# Reshaping a nanobody's interface with the TrkA RCK C-terminal domain

The target is the RCK C-terminal domain of the potassium uptake protein TrkA from Haemophilus influenzae: KNVATLRHGIAEAIEIVAHGNVNTSNIVGRKIGELRLPMGIIIGALLRGNDVIIARRQVIIEEGDHIVIYLSDKKNVPEIEKLFQP

The starting binder is a nanobody: QVQLQESGGGLVQAGGSLRLSCTTSGFTRGPLVISWFRQAPGEEREFVGEISSIFSDARYADSVKGRFTISRDNAKNTFYLQMNSLKTEDTAVYYCARVVGDSLNYYDDNYDPWGQGTQVTVSS

Structure prediction before any mutation:
Amino acid sequence: KNVATLRHGIAEAIEIVAHGNVNTSNIVGRKIGELRLPMGIIIGALLRGNDVIIARRQVIIEEGDHIVIYLSDKKNVPEIEKLFQP
Amino acid sequence: QVQLQESGGGLVQAGGSLRLSCTTSGFTRGPLVISWFRQAPGEEREFVGEISSIFSDARYADSVKGRFTISRDNAKNTFYLQMNSLKTEDTAVYYCARVVGDSLNYYDDNYDPWGQGTQVTVSS
């Protein structure tokens, strides 16, 4: 998991790897739009192998994707971690 | 193949209570977010409330806040809408729907599938 600070600390970007499969993961095999992310949290892109995929609502998350997430408030990190727990 | 089926509707007097069930089937994993809607004859479909299975967070329309509660039973693949202190204006067909898009806008393409609905009639 990588963390980057944006706009002089106003927002942050984190990178989290999607683990598991459709039977064990809360997010693998789901569309980005069905996650119902809290306010202040946006998935911006998926890094899939050497490809960068713009995170449109219809895009389906696959095992091994590196998910780039923008946060306006660090308090939301625990909420995001819930999505990535099996 | 994936389905939602509502049940538990019926006739009840004002001030009474009912619990509706939304049973899910055909899913590899249960729905992540389920919303409840209602529609009275001649009216547009109205958001009632929704629950996220991961965030354990429910939100409600102002018209039902404090009277209705949404919950989930993971073991039974079922979501519930507990309706208390019912009023005649709560009379409607109630639907559950799985969120597949941005639920901040209640457009139909943000939900798939929808249940077939269950009638709730509140008499004075």
């Amino acid at each position: 998991k990588n963390v980057a600070t944006l706009r002089h600390g106003i927002a942050e970007a984190i990178e989290i790897v999607a683990h598991g499969n459709v039977n064990t993961s809360n997010i693998v095999g789901r569309k980005i739009g069905e996650l119902r992310l809290p306010m202040g949290i946006i998935i911006g892109a998926l890094l899939r192998g050497n490809d960068v995929i713009i995170a449109r609502r219809q895009v389906i998350i696959e095992e091994g994707d590196h998910i780039v997430i923008y946060l306006s408030d660090k308090k939301n990190v625990p909420e995001i971690e819930k999505l990535f727990q099996p | 193949q994936v389905q939602l089926q509502e049940s538990g509707g019926g006739l009840v007097q004002a001030g009474g209570s009912l619990r509706l069930s939304c049973t899910t089937s055909g899913f590899t994993r249960g729905p992540l977010v389920i919303s409840w809607f209602r529609q009275a004859p001649g009216e547009e479909r109205e958001f009632v409330g929704e629950i996220s299975s991961i965030f354990s967070d429910a939100r409600y329309a102002d018209s039902v806040k404090g009277r209705f509660t949404i919950s989930r039973d993971n073991a039974k693949n079922t979501f519930y809408l507990q309706m208390n202190s019912l009023k005649t204006e709560d009379t409607a067909v109630y639907y559950c729907a799985r969120v597949v898009g941005d639920s901040l806008n209640y457009y139909d393409d943000n939900y798939d599938p929808w249940g077939q609905g269950t009638q709730v009639t509140v008499s004075s």

The site includes a polar target loop around N26 and R30, the long side chain of R36, and a nonpolar patch formed by L37, P38, I41, I80 and L83. Numbering is sequential along each chain, without an antibody scheme.

Initially, binder R29 in CDR1 hydrogen-bonds to the backbone of target V22, S25 and V28. In CDR2, E50 forms a salt bridge with target R36, while I54 and F55 rest against target L83. All structures and binding effects described here are computed, not measured.

## 1. L32I and V99L

With L32I in CDR1 and V99L in CDR3, the design ranks about level with the start. The longer L99 reaches target E34 and R36, but I32 gives up target E34 and L35, keeping only R30. Gain and loss may cancel, and neither substitution is kept.

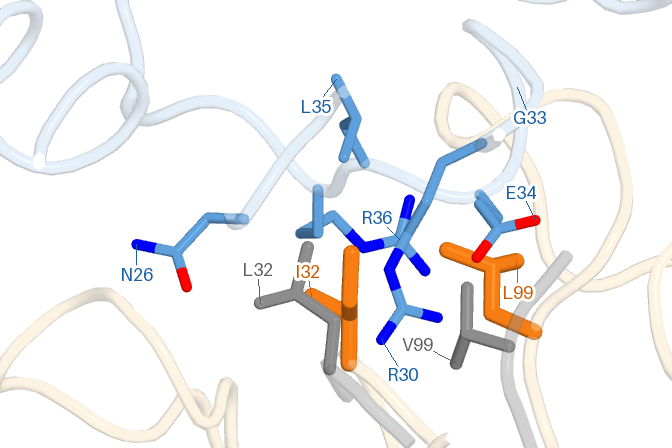
L32I and V99L near target R30, E34, L35 and R36, with old side chains gray, new ones orange and target residues blue. Each close-up shows one of several predicted models, with close polar atoms joined by dashes; a bond that most other predictions lack is treated as absent in the text.

## 2. R29S, P31Q and V33Y

The CDR1 substitutions R29S, P31Q and V33Y probably score below the start and are dropped. No reliable pose emerges to explain this. Serine is presumably too short to reproduce the hydrogen bonds from binder R29 to the target backbone.

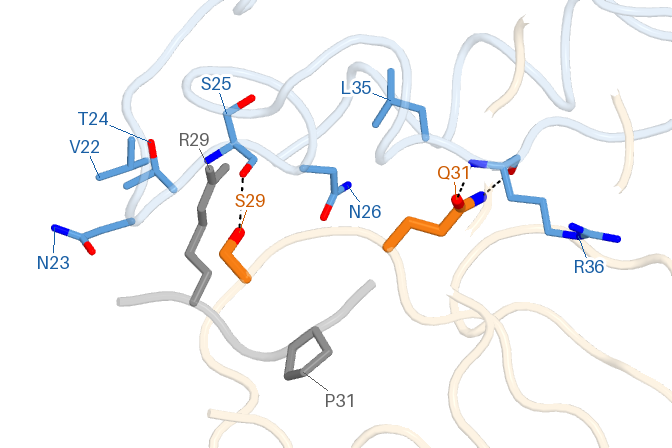
R29S and P31Q near target V22, S25, N26 and L35.

## 3. P31Y

P31Y, alone in CDR1, ranks far better and is carried forward. Proline only grazes target R30. Tyrosine lies against target N26, L35 and L83 and hydrogen-bonds to the L35 backbone, while its own backbone bonds to target N26 and R30.

The binder shifts, losing contacts from G30 and L32 but bringing F55 onto target L37 and I41. Tyrosine likely suits this partly polar spot by supplying a ring, a hydroxyl and the backbone NH that proline lacks.

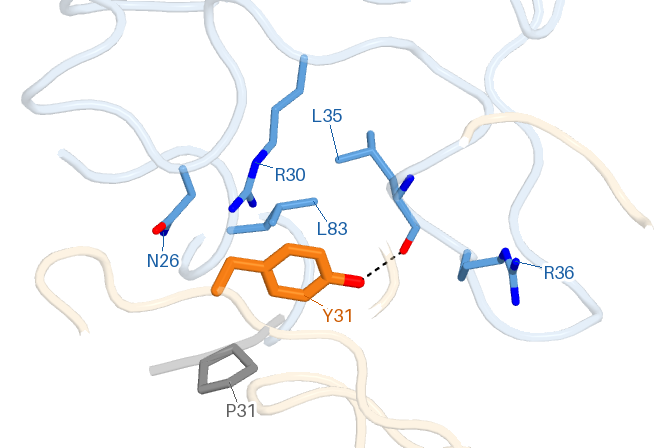
P31Y among target N26, R30, L35 and L83, with the old binder overlaid on the new pose.

## 4. S35Y and I54K

Combining S35Y in CDR1 with I54K in CDR2 is expected to hurt greatly, so both are discarded. The binder's placement becomes uncertain. Lysine would put a positive charge where I54 touches target K82 and L83, and tyrosine may not fit the small serine's space.

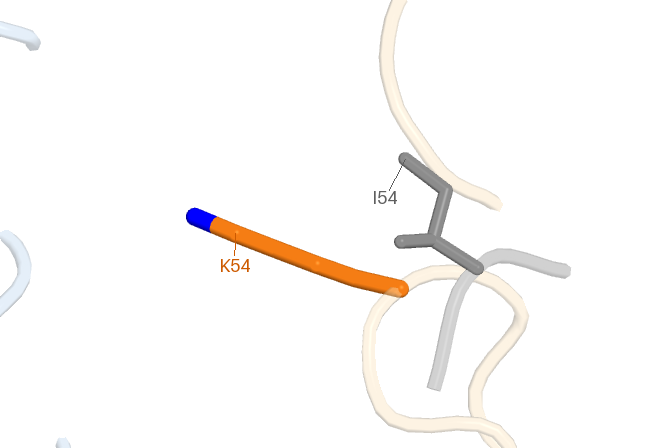
I54K, with the old binder overlaid on the new pose and no target residue near enough to draw.

## 5. Y31W, D57W and G101Y

Y31W, D57W and G101Y, one in each CDR, score far below the best design so far and are dropped. Without a dependable pose, the cause stays open. All three add bulk, and W31 lacks the hydroxyl that can bond to target L35.

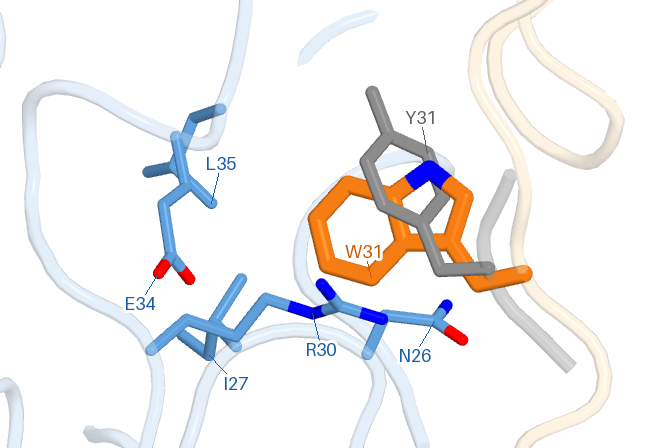
Y31W near target N26, R30 and L35, with the old binder overlaid on the new pose.

## 6. Y31N, S56G and S103D

The design with Y31N, S56G and S103D ranks far worse and is set aside. Binder N31 still bonds to the backbone of target L35, but the ring's packing is gone. In CDR2, G56 loses serine's hydrogen bonds to target E79, and the pose shifts. A new backbone bond from binder D103 to target R36 apparently cannot compensate.

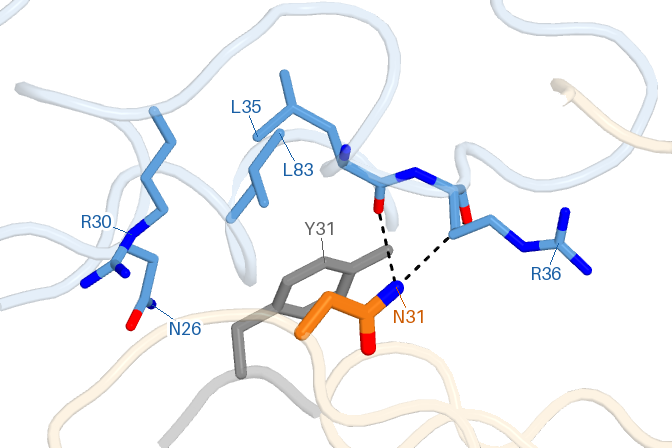
Y31N beside target N26, L35, R36 and L83.

## 7. Y31F, D57T and V99L

Together, Y31F, D57T and V99L are predicted to destabilize the complex greatly, and none is kept. Binder F31 retains target L83 and a backbone bond to R30, but loses N26 and L35. Binder T57 leaves target P38, while L99 touches target R36 as valine does. The missing hydroxyl is a plausible cause, though it is not tested alone.

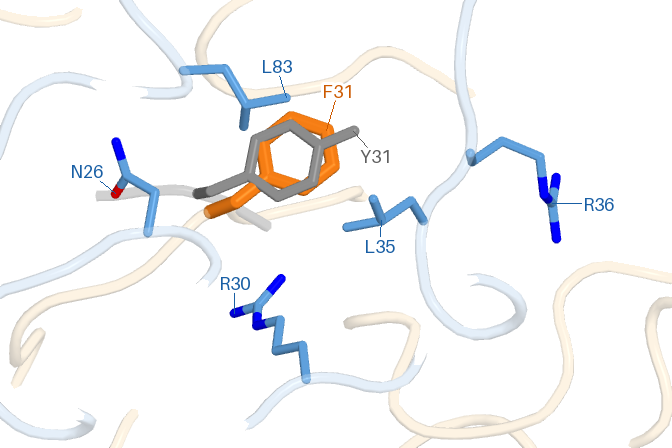
Y31F beside target N26, R30, L35 and L83.

## 8. G30Y and Y31H

The CDR1 pair G30Y and Y31H ranks worse and is dropped, although Y30 gains hydrogen bonds to target N26, K82 and Q85. Binder H31 preserves the ring packing but bonds to target R30 in place of the L35 backbone. The variants at position 31 suggest that packing and the L35 bond are needed together.

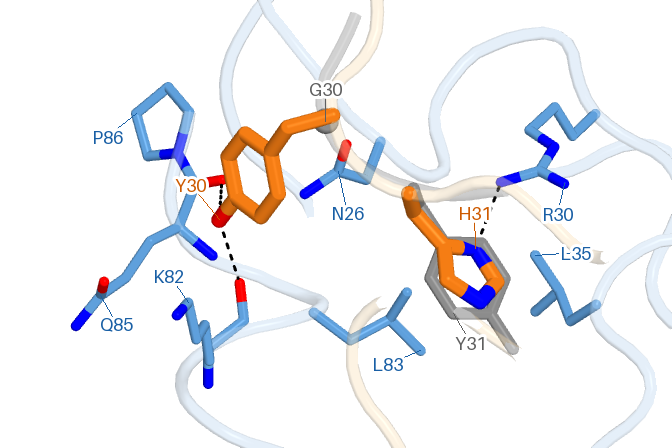
G30Y and Y31H with target N26, R30, L35, K82 and Q85.

## 9. F55L, S56N and V99R

F55L, S56N and V99R score far below the best design so far and are rejected. No trustworthy pose results. Binder F55 spans the target's nonpolar patch, which leucine may fill less well, and R99 would bring a like charge toward target R36.

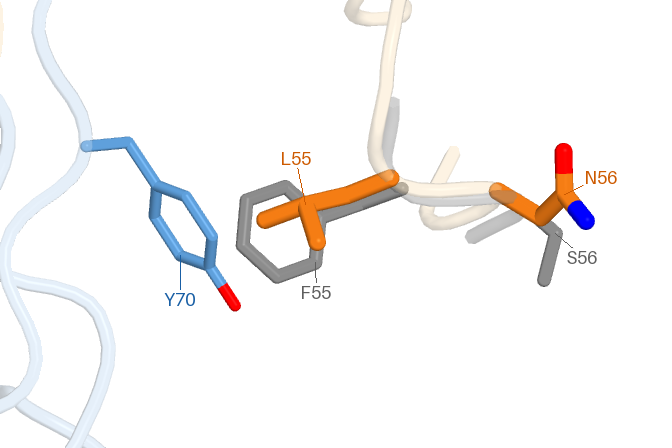
F55L and S56N near target Y70, with the old binder overlaid on the new pose.

## 10. V99F and D102I

In CDR3, V99F and D102I are predicted to stabilize the complex, and both are carried forward. F99 covers target E34 as well as R36. Binder I102 keeps aspartate's contacts with target K31, G33 and R57 and adds Q58. Binder N105 and Y106 also engage target R36. Long polar side chains have hydrocarbon stems, which may explain why nonpolar partners suit this surface.

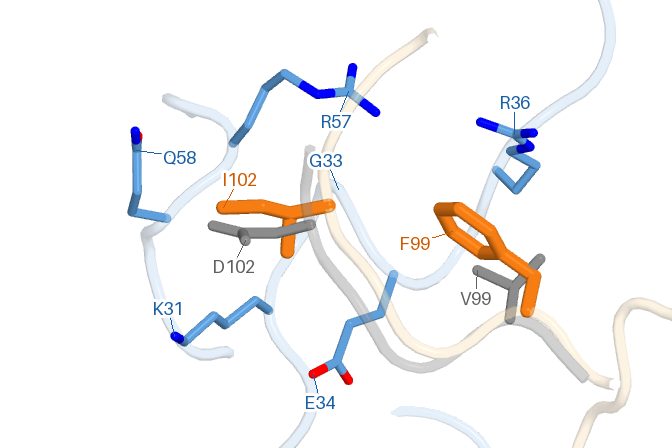
V99F and D102I against target K31, E34, R36 and Q58.

## 11. D57N, I102T and L104P

D57N, I102T and L104P leave the ranking essentially unchanged and are not adopted. Binder N57 trades a salt bridge with target K75 for a hydrogen bond to N76. In CDR3, T102 hydrogen-bonds to target Q58 instead of packing against it, and P104 leans on target R57. These exchanges seem to balance.

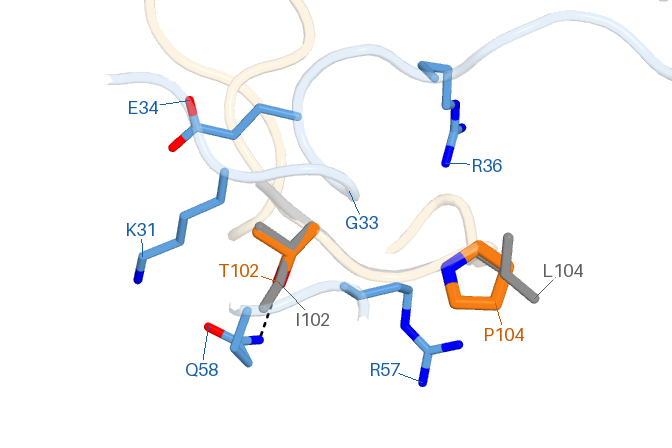
I102T and L104P near target K31, G33, R57 and Q58.

## 12. R29T and E50D

Shortening two side chains through R29T and E50D is expected to hurt badly, so neither stays. Binder T29 bonds to target R30, and D50 retains the salt bridge to target R36. The cost may lie elsewhere: binder Y31 switches its bond from target L35 to R36, and I54 lets go of target E79 and L83.

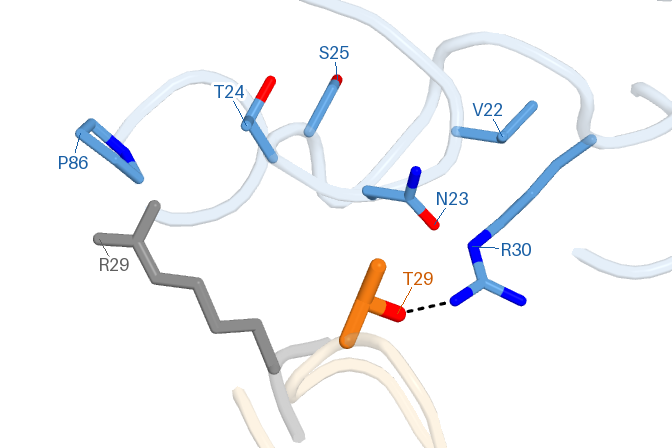
R29T near target N23, T24 and R30.

## 13. I54N, D57L and Y106M

With I54N, D57L and Y106M, the design ranks far worse and is discarded. Its pose is too uncertain to read. Binder N54 would put a polar group by target L83, L57 cannot form a salt bridge with target K75, and M106 removes a ring from beside target R36. Any of these could contribute.

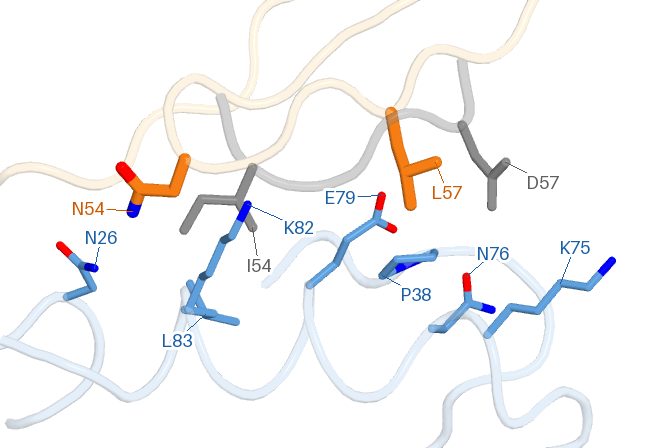
I54N and D57L with target P38, K75, E79 and L83.

## 14. R29F and V33W

Two aromatic CDR1 substitutions, R29F and V33W, score far below the best design so far and are dropped. No credible pose shows why. Binder V33 already touches target R36, so tryptophan may crowd it.

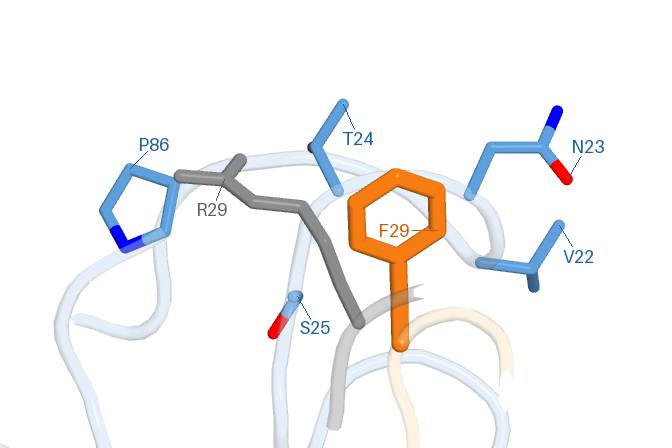
R29F near target V22, N23, T24 and S25.

## 15. G30S, I102V and N105D

G30S, I102V and N105D rank on a par with the best design so far, which stays in place. Binder S30 gains hydrogen bonds to target N26, perhaps offset by the smaller V102 losing target Q58. Binder D105 keeps the backbone bond to target R36.

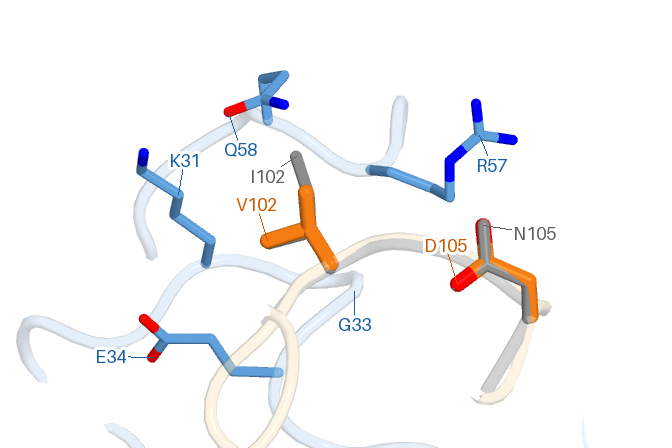
I102V and N105D with target K31, G33, R57 and Q58.

## 16. G30S, N105D and Y107A

G30S and N105D, now with Y107A, score slightly above the best design so far, and all three are kept. Binder S30 again bonds to target N26, and D57 gains a bond to target N76. Position 107 has no lasting target contact before or after. The edge over design 15 could come from retaining I102 or from an indirect effect of alanine.

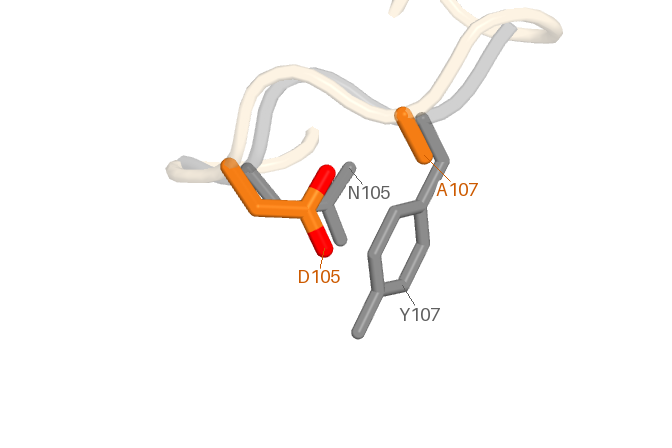
N105D and Y107A, with no target residue near enough to draw.

## 17. L32Y, L104P and D108P

L32Y, L104P and D108P are expected to help and are carried forward. In CDR3, P104 rests on target R57 and makes a backbone bond to R36, both of which leucine only brushes. Binder R29 gains a bond to target N26.

Binder positions 32 and 108 stay off the target, and L104P also appears in the neutral design 11, so contacts explain this only partly. The prolines may stiffen CDR3 in a useful shape.

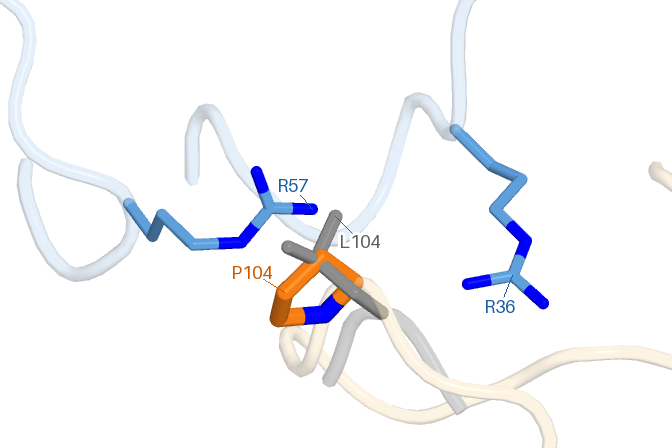
L104P beside target R36 and R57.

## 18. F55Y, V100N and S103D

F55Y, V100N and S103D are predicted to destabilize the complex severely and are rejected. Binder Y55 and its neighbor I54 both lose target L83, and N100 loses valine's faint touch on target E34. A hydroxyl may be unwelcome on the nonpolar patch, outweighing the new salt bridge from binder D103 to target R57, but no substitution is isolated.

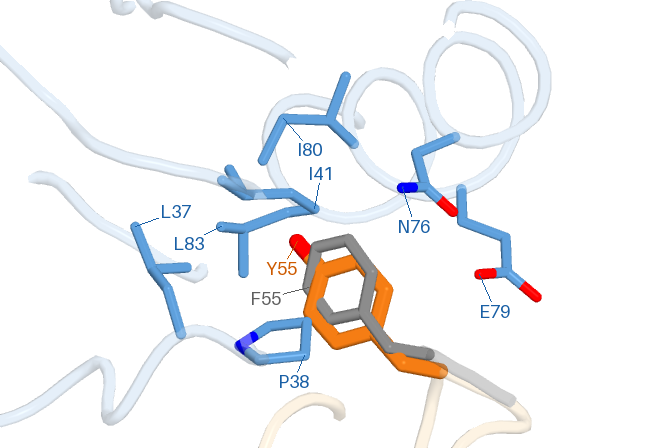
F55Y among target L37, P38, I41, I80 and L83.

## 19. R29W and I102H

The design with R29W and I102H ranks worse and is not kept. Binder R29 bonds to the backbone of target V22, S25, N26 and V28, whereas tryptophan, a more limited donor, bonds only to S25. In CDR3, H102 abandons isoleucine's packing with target K31, G33, E34 and Q58. Either loss could matter.

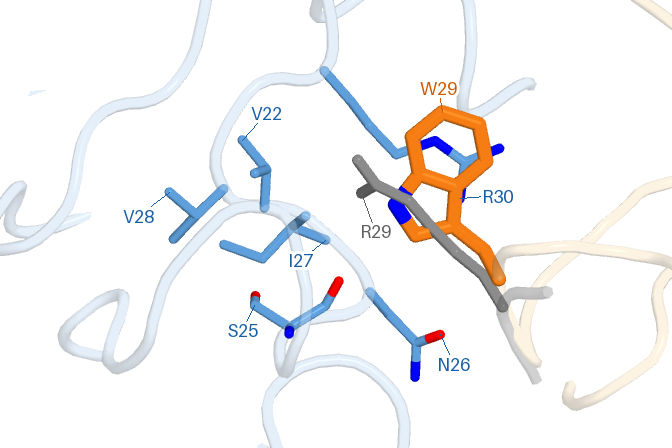
R29W beside target V22, S25, N26, V28 and R30.

## The resulting nanobody

Design 17 is the best overall and ranks far better than the start. It carries G30S, P31Y, L32Y, V99F, D102I, L104P, N105D, Y107A and D108P, and its interface is predicted with confidence.

Final sequence: QVQLQESGGGLVQAGGSLRLSCTTSGFTRSYYVISWFRQAPGEEREFVGEISSIFSDARYADSVKGRFTISRDNAKNTFYLQMNSLKTEDTAVYYCARFVGISPDYAPDNYDPWGQGTQVTVSS

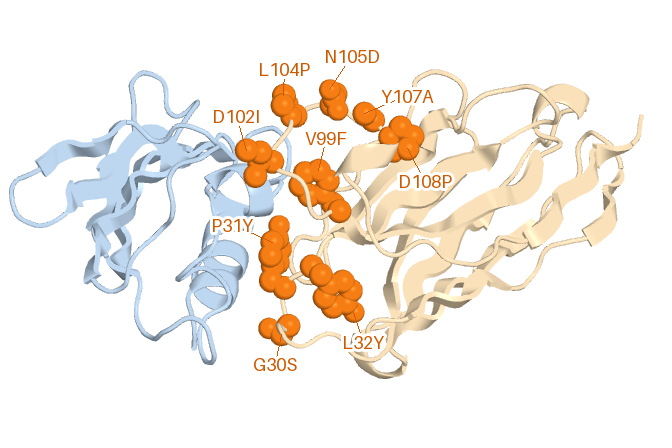
The final complex, with the target pale blue, the binder pale orange and side chains that differ from the start as orange spheres.

## What this target wants

Most clearly, the predictions favor tyrosine at binder position 31, packing against target N26, L35 and L83 while bonding to the L35 backbone. P31Y is the only substitution tested alone, so the other preferences are inferred from combinations.

In CDR1, the favored R29 and S30 offer hydrogen bonds to the target loop around N26. In CDR2, hydrophobic I54 and F55 cover the patch around target L83, with polar S56 and D57 meeting target E79 and K75. Target R36 is surrounded by binder V33, F99 and Y106, the acidic E50 and the CDR3 backbone, while nonpolar I102 lies against target K31 and Q58.

The predictions disfavor designs that replace Y31, F55 or R29, make position 54 polar, or put a large ring at position 33. They also caution against accepting a new hydrogen bond or salt bridge at the expense of the packing around target L83.